Redesigning a minibinder against a DUF4325 domain-containing protein

The target was a DUF4325 domain-containing protein from Gammaproteobacteria.

Target sequence: MKTKKLKNIVVTDFHPKPYGRYTTDGPGCELSSGEVFRDKVLAPALRDYDLVHVDLTGYNRYGRSFLDEAFGGLIRESGFNYQELKEKLTYDHESVKSILQVIDERIEAAERDRNS

Starting binder sequence: HRITAEEFMEVYSEFNDALGLYMEGKLSLEDAVAIARNFAREYGKLTEADQDRFAKFFADQLFDDEIEEVIEILESVGSGNAEEFLRRFRRALQ

Folding the sequences together gives this model.
């Protein structure tokens, strides 16, 4: 019986106040953006582990563009589909639950666009 | 004097934090306007290119209800710099 390999990602370890969509959006976005988080942290973890949990706790002001590029971008840019993400990816924020609804909606929108 | 884009990121961060508190009912409109006045003053010190860049950046980051409140707050500031930001911000939203 194989044990599933789990990765826990704390977003504030990546950047204390993530911002921006693309690396080129503005000062510091080469370190803070949704593109960077997706490509350097989240997508590699999803490829290497059976289960990935993303803990968004510690920062409350994630921008729409950051969340869309980091999570919706998994389907648009990183080659994942909705079923794979449902099986492998979870996320939570201890206090700001509306962030989770945004992430859900952006992943679903990206899947709809992939199928159109 | 002029401000760099890097220095302005701190000004942006302060206003963005204030917006969050305002949306939660933890900051009065008067206090939000005071912080936005500083934001507008420092925005006026950016190059025209950086003004365009930051207006677009801010517009892309915000949710629809936050956009409405930013407009209200900066209209309440009423300075020429606030109006210049709003002009670029509204264009970026189109």
């Amino acid at each position: 019986m194989k044990t599933k390999k789990l990765k826990n990602i704390v977003v504030t370890d990546f950047h204390p106040k993530p911002y921006g969509r693309y690396t080129t959006d503005g000062p510091g976005c080469e370190l803070s953006s949704g593109e960077v988080f997706r490509d350097k942290v989240l997508a590699p973890a999803l490829r290497d582990y059976d289960l990935v949990h993303v803990d968004l706790t510690g920062y409350n002001r994630y921008g729409r563009s950051f969340l869309d590029e980091a999570f919706g971008g998994l389907i648009r840019e990183s080659g994942f589909n909705y079923q794979e993400l449902k099986e492998k990816l979870t996320y939570d924020h201890e206090s700001v639950k509306s962030i989770l609804q945004v992430i859900d909606e952006r992943i679903e929108a990206a899947e709809r666009d992939r199928n159109s | 004097h002029r401000i760099t884009a890097e220095e302005f990121m701190e000004v942006y961060s302060e206003f963005n934090d204030a917006l969050g508190l305002y949306m939660e009912g933890k900051l009065s409109l008067e206090d939000a306007v005071a912080i936005a006045r500083n934001f507008a003053r420092e925005y006026g010190k950016l190059t025209e290119a950086d003004q365009d860049r930051f207006a677009k950046f801010f517009a892309d980051q915000l949710f629809d209800d936050e956009i409405e409140e930013v407009i209200e707050i900066l209209e309440s500031v009423g300075s020429g710099n606030a109006e210049e930001f709003l002009r670029r911000f509204r264009r970026a939203l189109q």

Every structure and binding outcome described here came from computation rather than from experiment.

1. With D31S built into the binder, the target was predicted to find it an essentially unchanged partner. Position 31 sat in helix 2, and neither aspartate nor serine made a lasting contact with the target, which probably explains why losing the charge mattered so little. The starting design was kept.

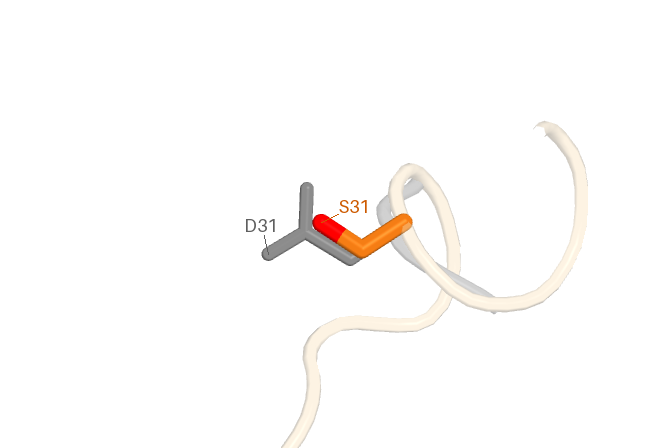
The D31S replacement, with the old side chain in gray and the new one in orange; target residues, blue in close-ups, were too distant to be drawn. Throughout, dashed lines are the polar contacts of just the one model drawn; the text counts only contacts that most of the models share.

2. The variant combining D60S and F63D was predicted to perform far worse than the starting design. The binder's D60, in helix 3, had formed salt bridges with the target's R21 and R64, while its loop residue F63 had rested against the target's G63, R64 and V102. With both the charge pairing and the aromatic ring gone, the binder could not be placed reliably. Either replacement could have been responsible, and neither was kept.

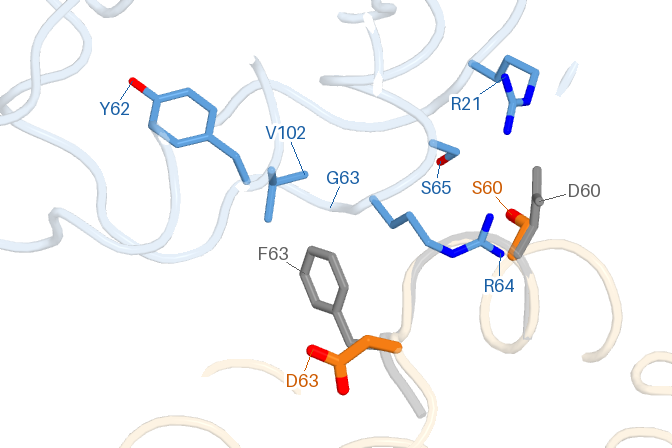
D60S and F63D laid onto the earlier design's pose, near target residues R21, G63, R64 and V102.

3. In the model, H1N and E6M together appeared to leave the binder better at binding the target. Position 1, at the tip of the chain, had no stable contact before or after. In helix 1, both the old E6 and the new M6 lay against the target's P27. Methionine may suit a nonpolar proline ring better than a charged glutamate does, although the gain could not be assigned to one replacement. The pair became part of the best design so far.

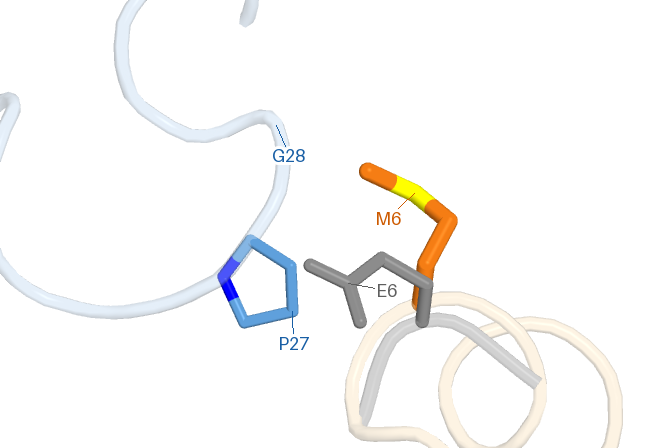
The E6M replacement beside target residues P27 and G28.

4. With N16Q in place, the binder was expected to bind far more weakly. From helix 1, N16 had hydrogen-bonded to the target's R61, through both backbone and side-chain groups. Glutamine offers the same amide on an arm one carbon longer, yet the variant had no dependable bound arrangement. This suggested that the bonds required the amide at just the reach of asparagine, and N16 stayed.

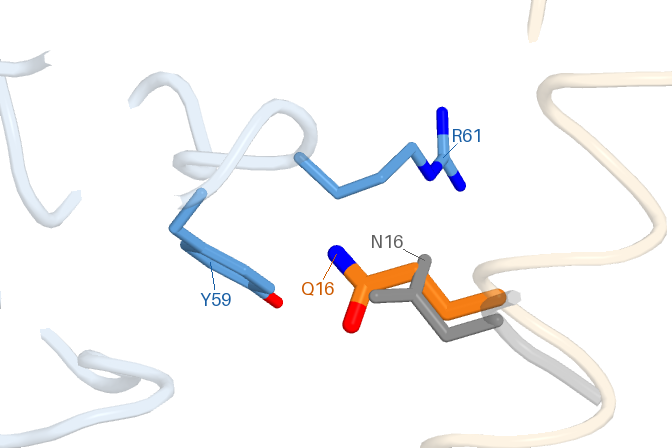
The N16Q replacement with target residues Y59 and R61.

5. Introducing Q61F made the binder a far looser predicted partner. In helix 3, Q61 had hydrogen-bonded to the target's S65 and to the backbone of the target's G20, while its own backbone paired with that of the target's R64. Phenylalanine is bulkier and has no side-chain groups for such bonds, a likely reason why no convincing complex emerged. The replacement was dropped.

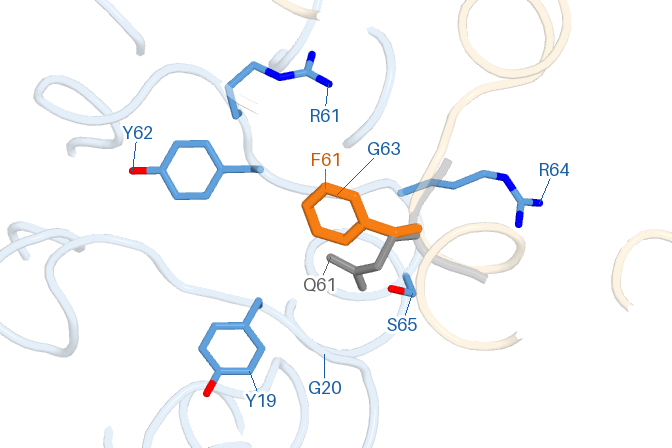
The Q61F replacement among target residues including Y19, G20, R64 and S65.

6. Against the target, the D60Q variant was computed to perform worse than the best design so far. The binder's D60 had formed a salt bridge with the target's R21, despite lying near the target's similarly charged D25. Neutral glutamine only grazed the target's R64 and S65. The attraction to arginine was apparently worth more than any relief from repulsion, so D60 remained.

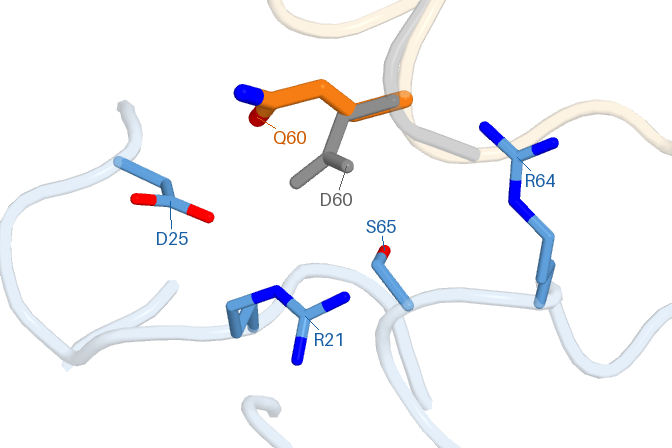
The D60Q replacement with target residues R21, D25, R64 and S65.

7. As modelled, D60W left the binder far worse at binding the target. The salt bridge to the target's R21 disappeared again, and for all its size, tryptophan made only glancing contact with the target's R64 and S65. A large aromatic ring seemed a poor match for this charged, polar patch, and the variant was set aside.

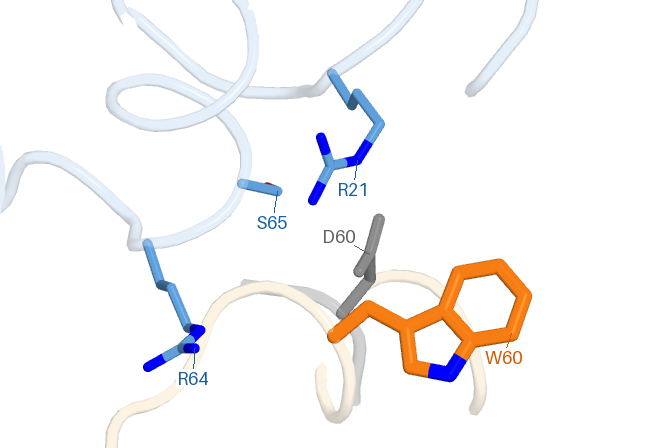
The D60W replacement near target residues R21, R64 and S65.

8. With L62Y in place, predicted binding stayed about the same. The leucine, in a binder loop, had brushed the target's R64, and tyrosine brushed both R61 and R64 on the target. Elsewhere, the binder's M6 and F54 lost their packing against the target's P27, and its Q61 lost the hydrogen bond to the target's G20. The contacts did not explain why those losses cost so little. L62Y was not carried forward.

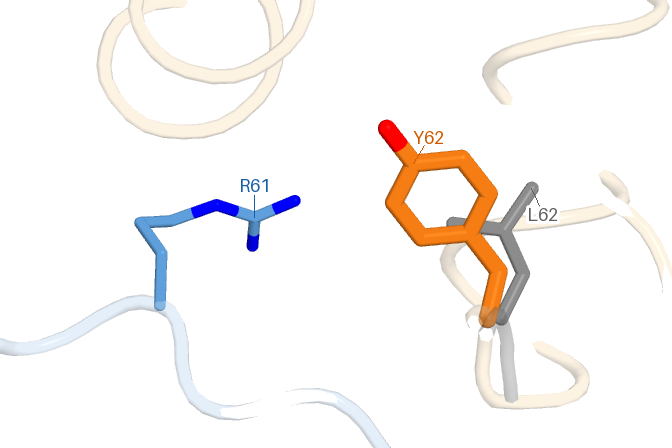
The L62Y replacement beside target residue R61.

9. Once R53H was introduced, the target was predicted to find the binder a looser partner. In the best design so far, R53 in helix 3 had leaned on the target's G26. Histidine instead sat against the target's D25 and hydrogen-bonded to its backbone, while the binder's F54 lost its packing with the target's P27. The new bond may not have made up for the disturbed fit along this loop, and the replacement was discarded.

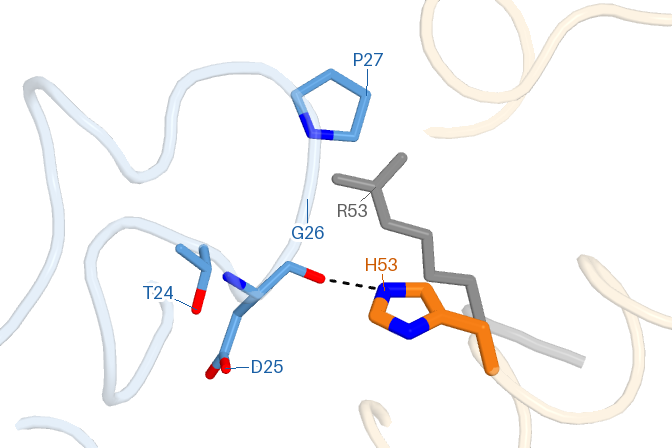
The R53H replacement along target residues T24, D25, G26 and P27.

10. The variant carrying N16T and D60T fared far worse in the prediction than the best design so far. It replaced both the asparagine that bonded to the target's R61 and the aspartate that paired with the target's R21, and its position on the target became uncertain. Threonine is polar, but it supplies neither an amide nor a negative charge. The two effects could not be separated, and both original residues stayed.

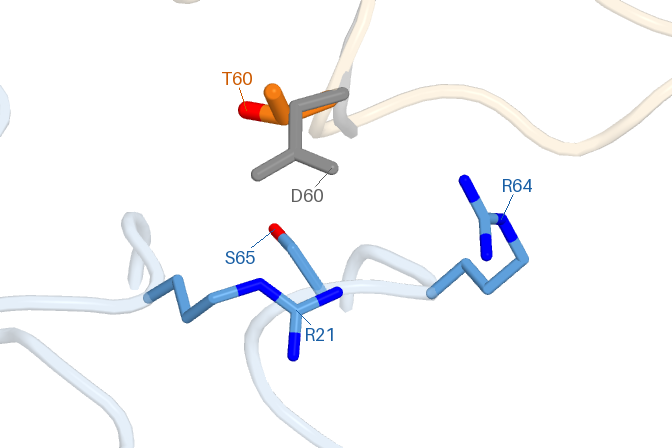
D60T laid onto the earlier design's pose, with target residues R21, R64 and S65.

11. In the model, M6L appeared to make the binder worse at binding the target. Both side chains packed against the target's P27, so the contacts alone did not account for the difference. Being nonpolar was evidently not enough, and the flexible, unbranched methionine may have followed the proline's surface more closely. M6 was retained.

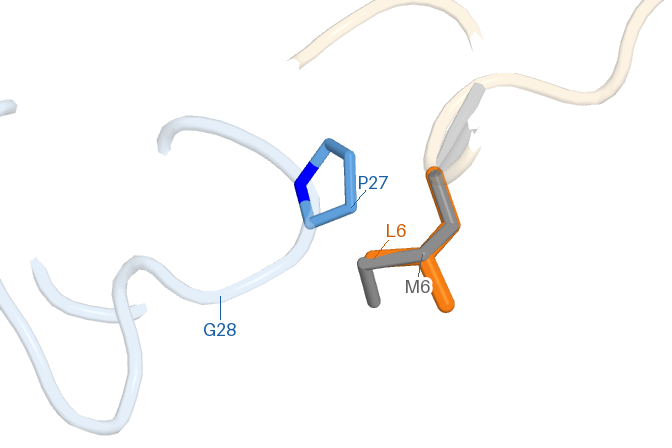
The M6L replacement next to target residues P27 and G28.

12. With R53M in place, the binder was predicted to bind better. Arginine had lain against the target's G26, whereas methionine settled on the neighbouring P27, alongside the binder's M6 and F54. Proline offers more nonpolar surface than glycine, which plausibly suited an uncharged, flexible side chain. This variant became the best design so far.

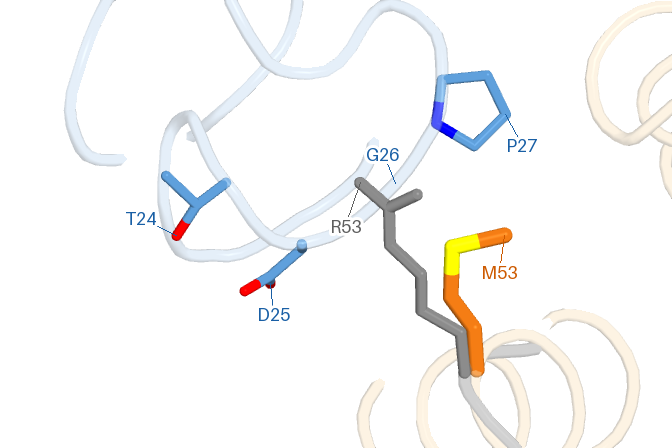
The R53M replacement with target residues T24, D25, G26 and P27.

13. Adding G20W and L62Y together gave the target a far looser predicted partner. The binder's G20, in helix 1, had only skimmed the target's R61, but tryptophan pressed against the target's N60, R61 and V96. The binder's Y62 also packed against that arginine. The binder shifted, and its D60 gained contacts with the target's G63, R64 and S65. Meanwhile its N16 lost the hydrogen bonds to the target's R61, and its M9 came off the target's P27. Since L62Y alone had been neutral in an earlier design, crowding by tryptophan seemed the likelier cause. Neither replacement was kept.

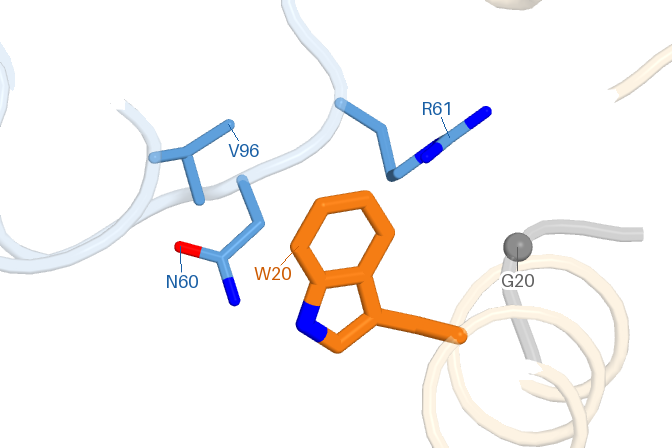
The binder's G20W replacement with target residues N60, R61 and V96.

14. The V33K variant was computed to perform on par with the best design so far. Neither valine nor lysine at this helix 2 position engaged the target in any consistent way, so the added positive charge presumably had little to act on. V33 stayed.

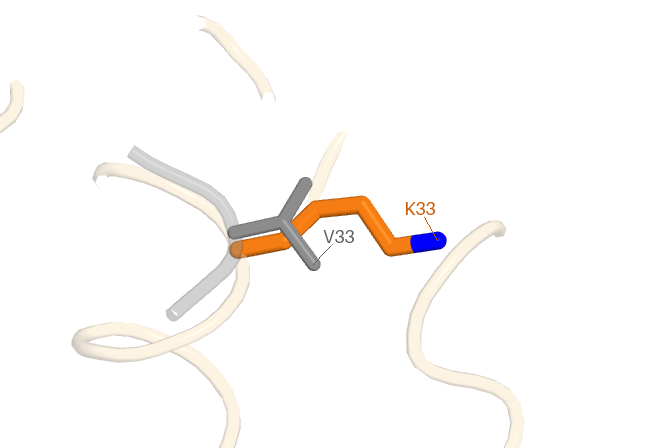
The V33K replacement, with no target residue near enough to be drawn.

15. As modelled, F54M left the binder better at binding the target. The phenylalanine in helix 3 had packed against the target's P27, while methionine only just reached it, so the contacts offered no clear reason for the gain. One possibility is that a slimmer side chain let its neighbours settle more comfortably around the proline. F54M joined the best design so far.

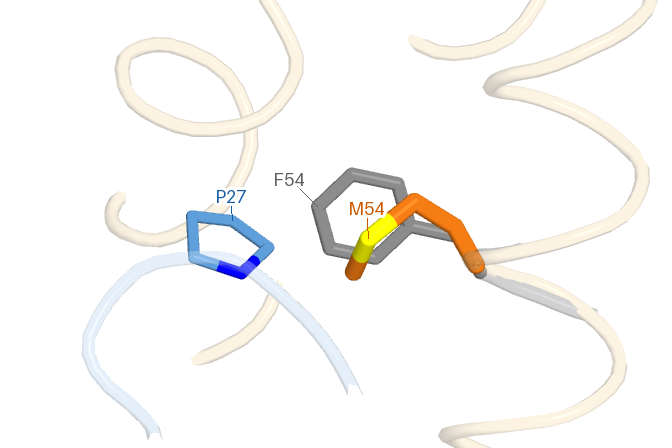
The F54M replacement beside target residue P27.

16. With M53K and D60L in place, the binder was expected to bind far worse. Its M53 had rested on the target's P27, but lysine found no lasting partner. Its D60 had made a salt bridge with the target's R21 and a backbone hydrogen bond with the target's S65, whereas leucine merely grazed that serine. Losing nonpolar packing and losing a charge pair could both have contributed, and neither replacement was carried forward.

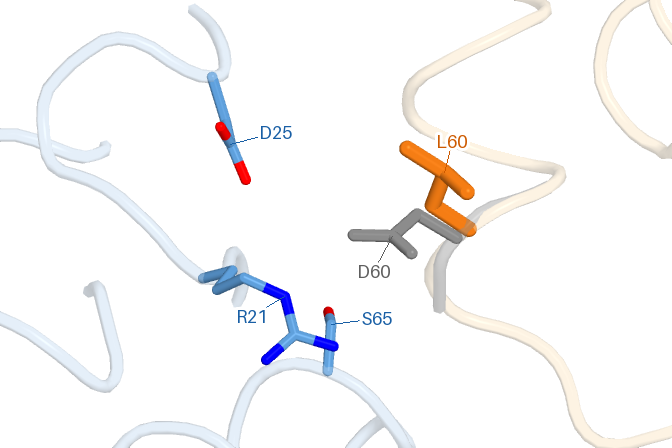
The D60L replacement near target residues R21, D25 and S65.

The best design overall was variant 15, which carried H1N, E6M, R53M and F54M. It was predicted to bind far better than the starting design, and its interface was modelled with confidence.

Final binder sequence: NRITAMEFMEVYSEFNDALGLYMEGKLSLEDAVAIARNFAREYGKLTEADQDMMAKFFADQLFDDEIEEVIEILESVGSGNAEEFLRRFRRALQ

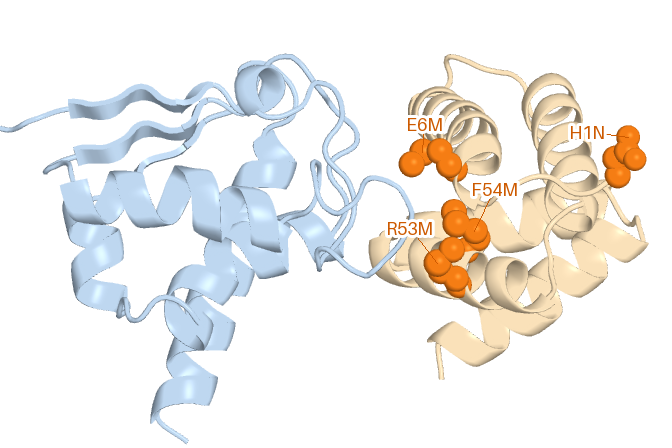
The whole final complex, with the target in pale blue, the binder in pale orange and the side chains that differ from the start as orange spheres.

For this target, the predictions favored flexible, nonpolar side chains around its P27. In the final binder, A5, M6, M9 and M53 packed against that proline, with M54 at the edge. Methionine did better than leucine at binder position 6, arginine or histidine at 53, and phenylalanine at 54.

They also favored leaving the binder's polar anchors intact: asparagine at 16 for the target's R61, aspartate at 60 for the target's R21, and glutamine at 61 for the target's G20 and S65. Around these, the binder's aromatic F57 met the target's Y19, and its F63 met the target's G63, R64 and V102. Its acidic D17 and E66 paired with the target's K17 and R61, respectively. None of these surrounding residues was replaced on its own, so their importance was inferred mainly from the modelled structure.

The predictions argued against lengthening the amide at binder position 16, removing the charge at 60, putting an aromatic ring at 60 or 61 and, probably, adding bulk at 20. Replacements at 31, 33 and 62 offered no predicted gain.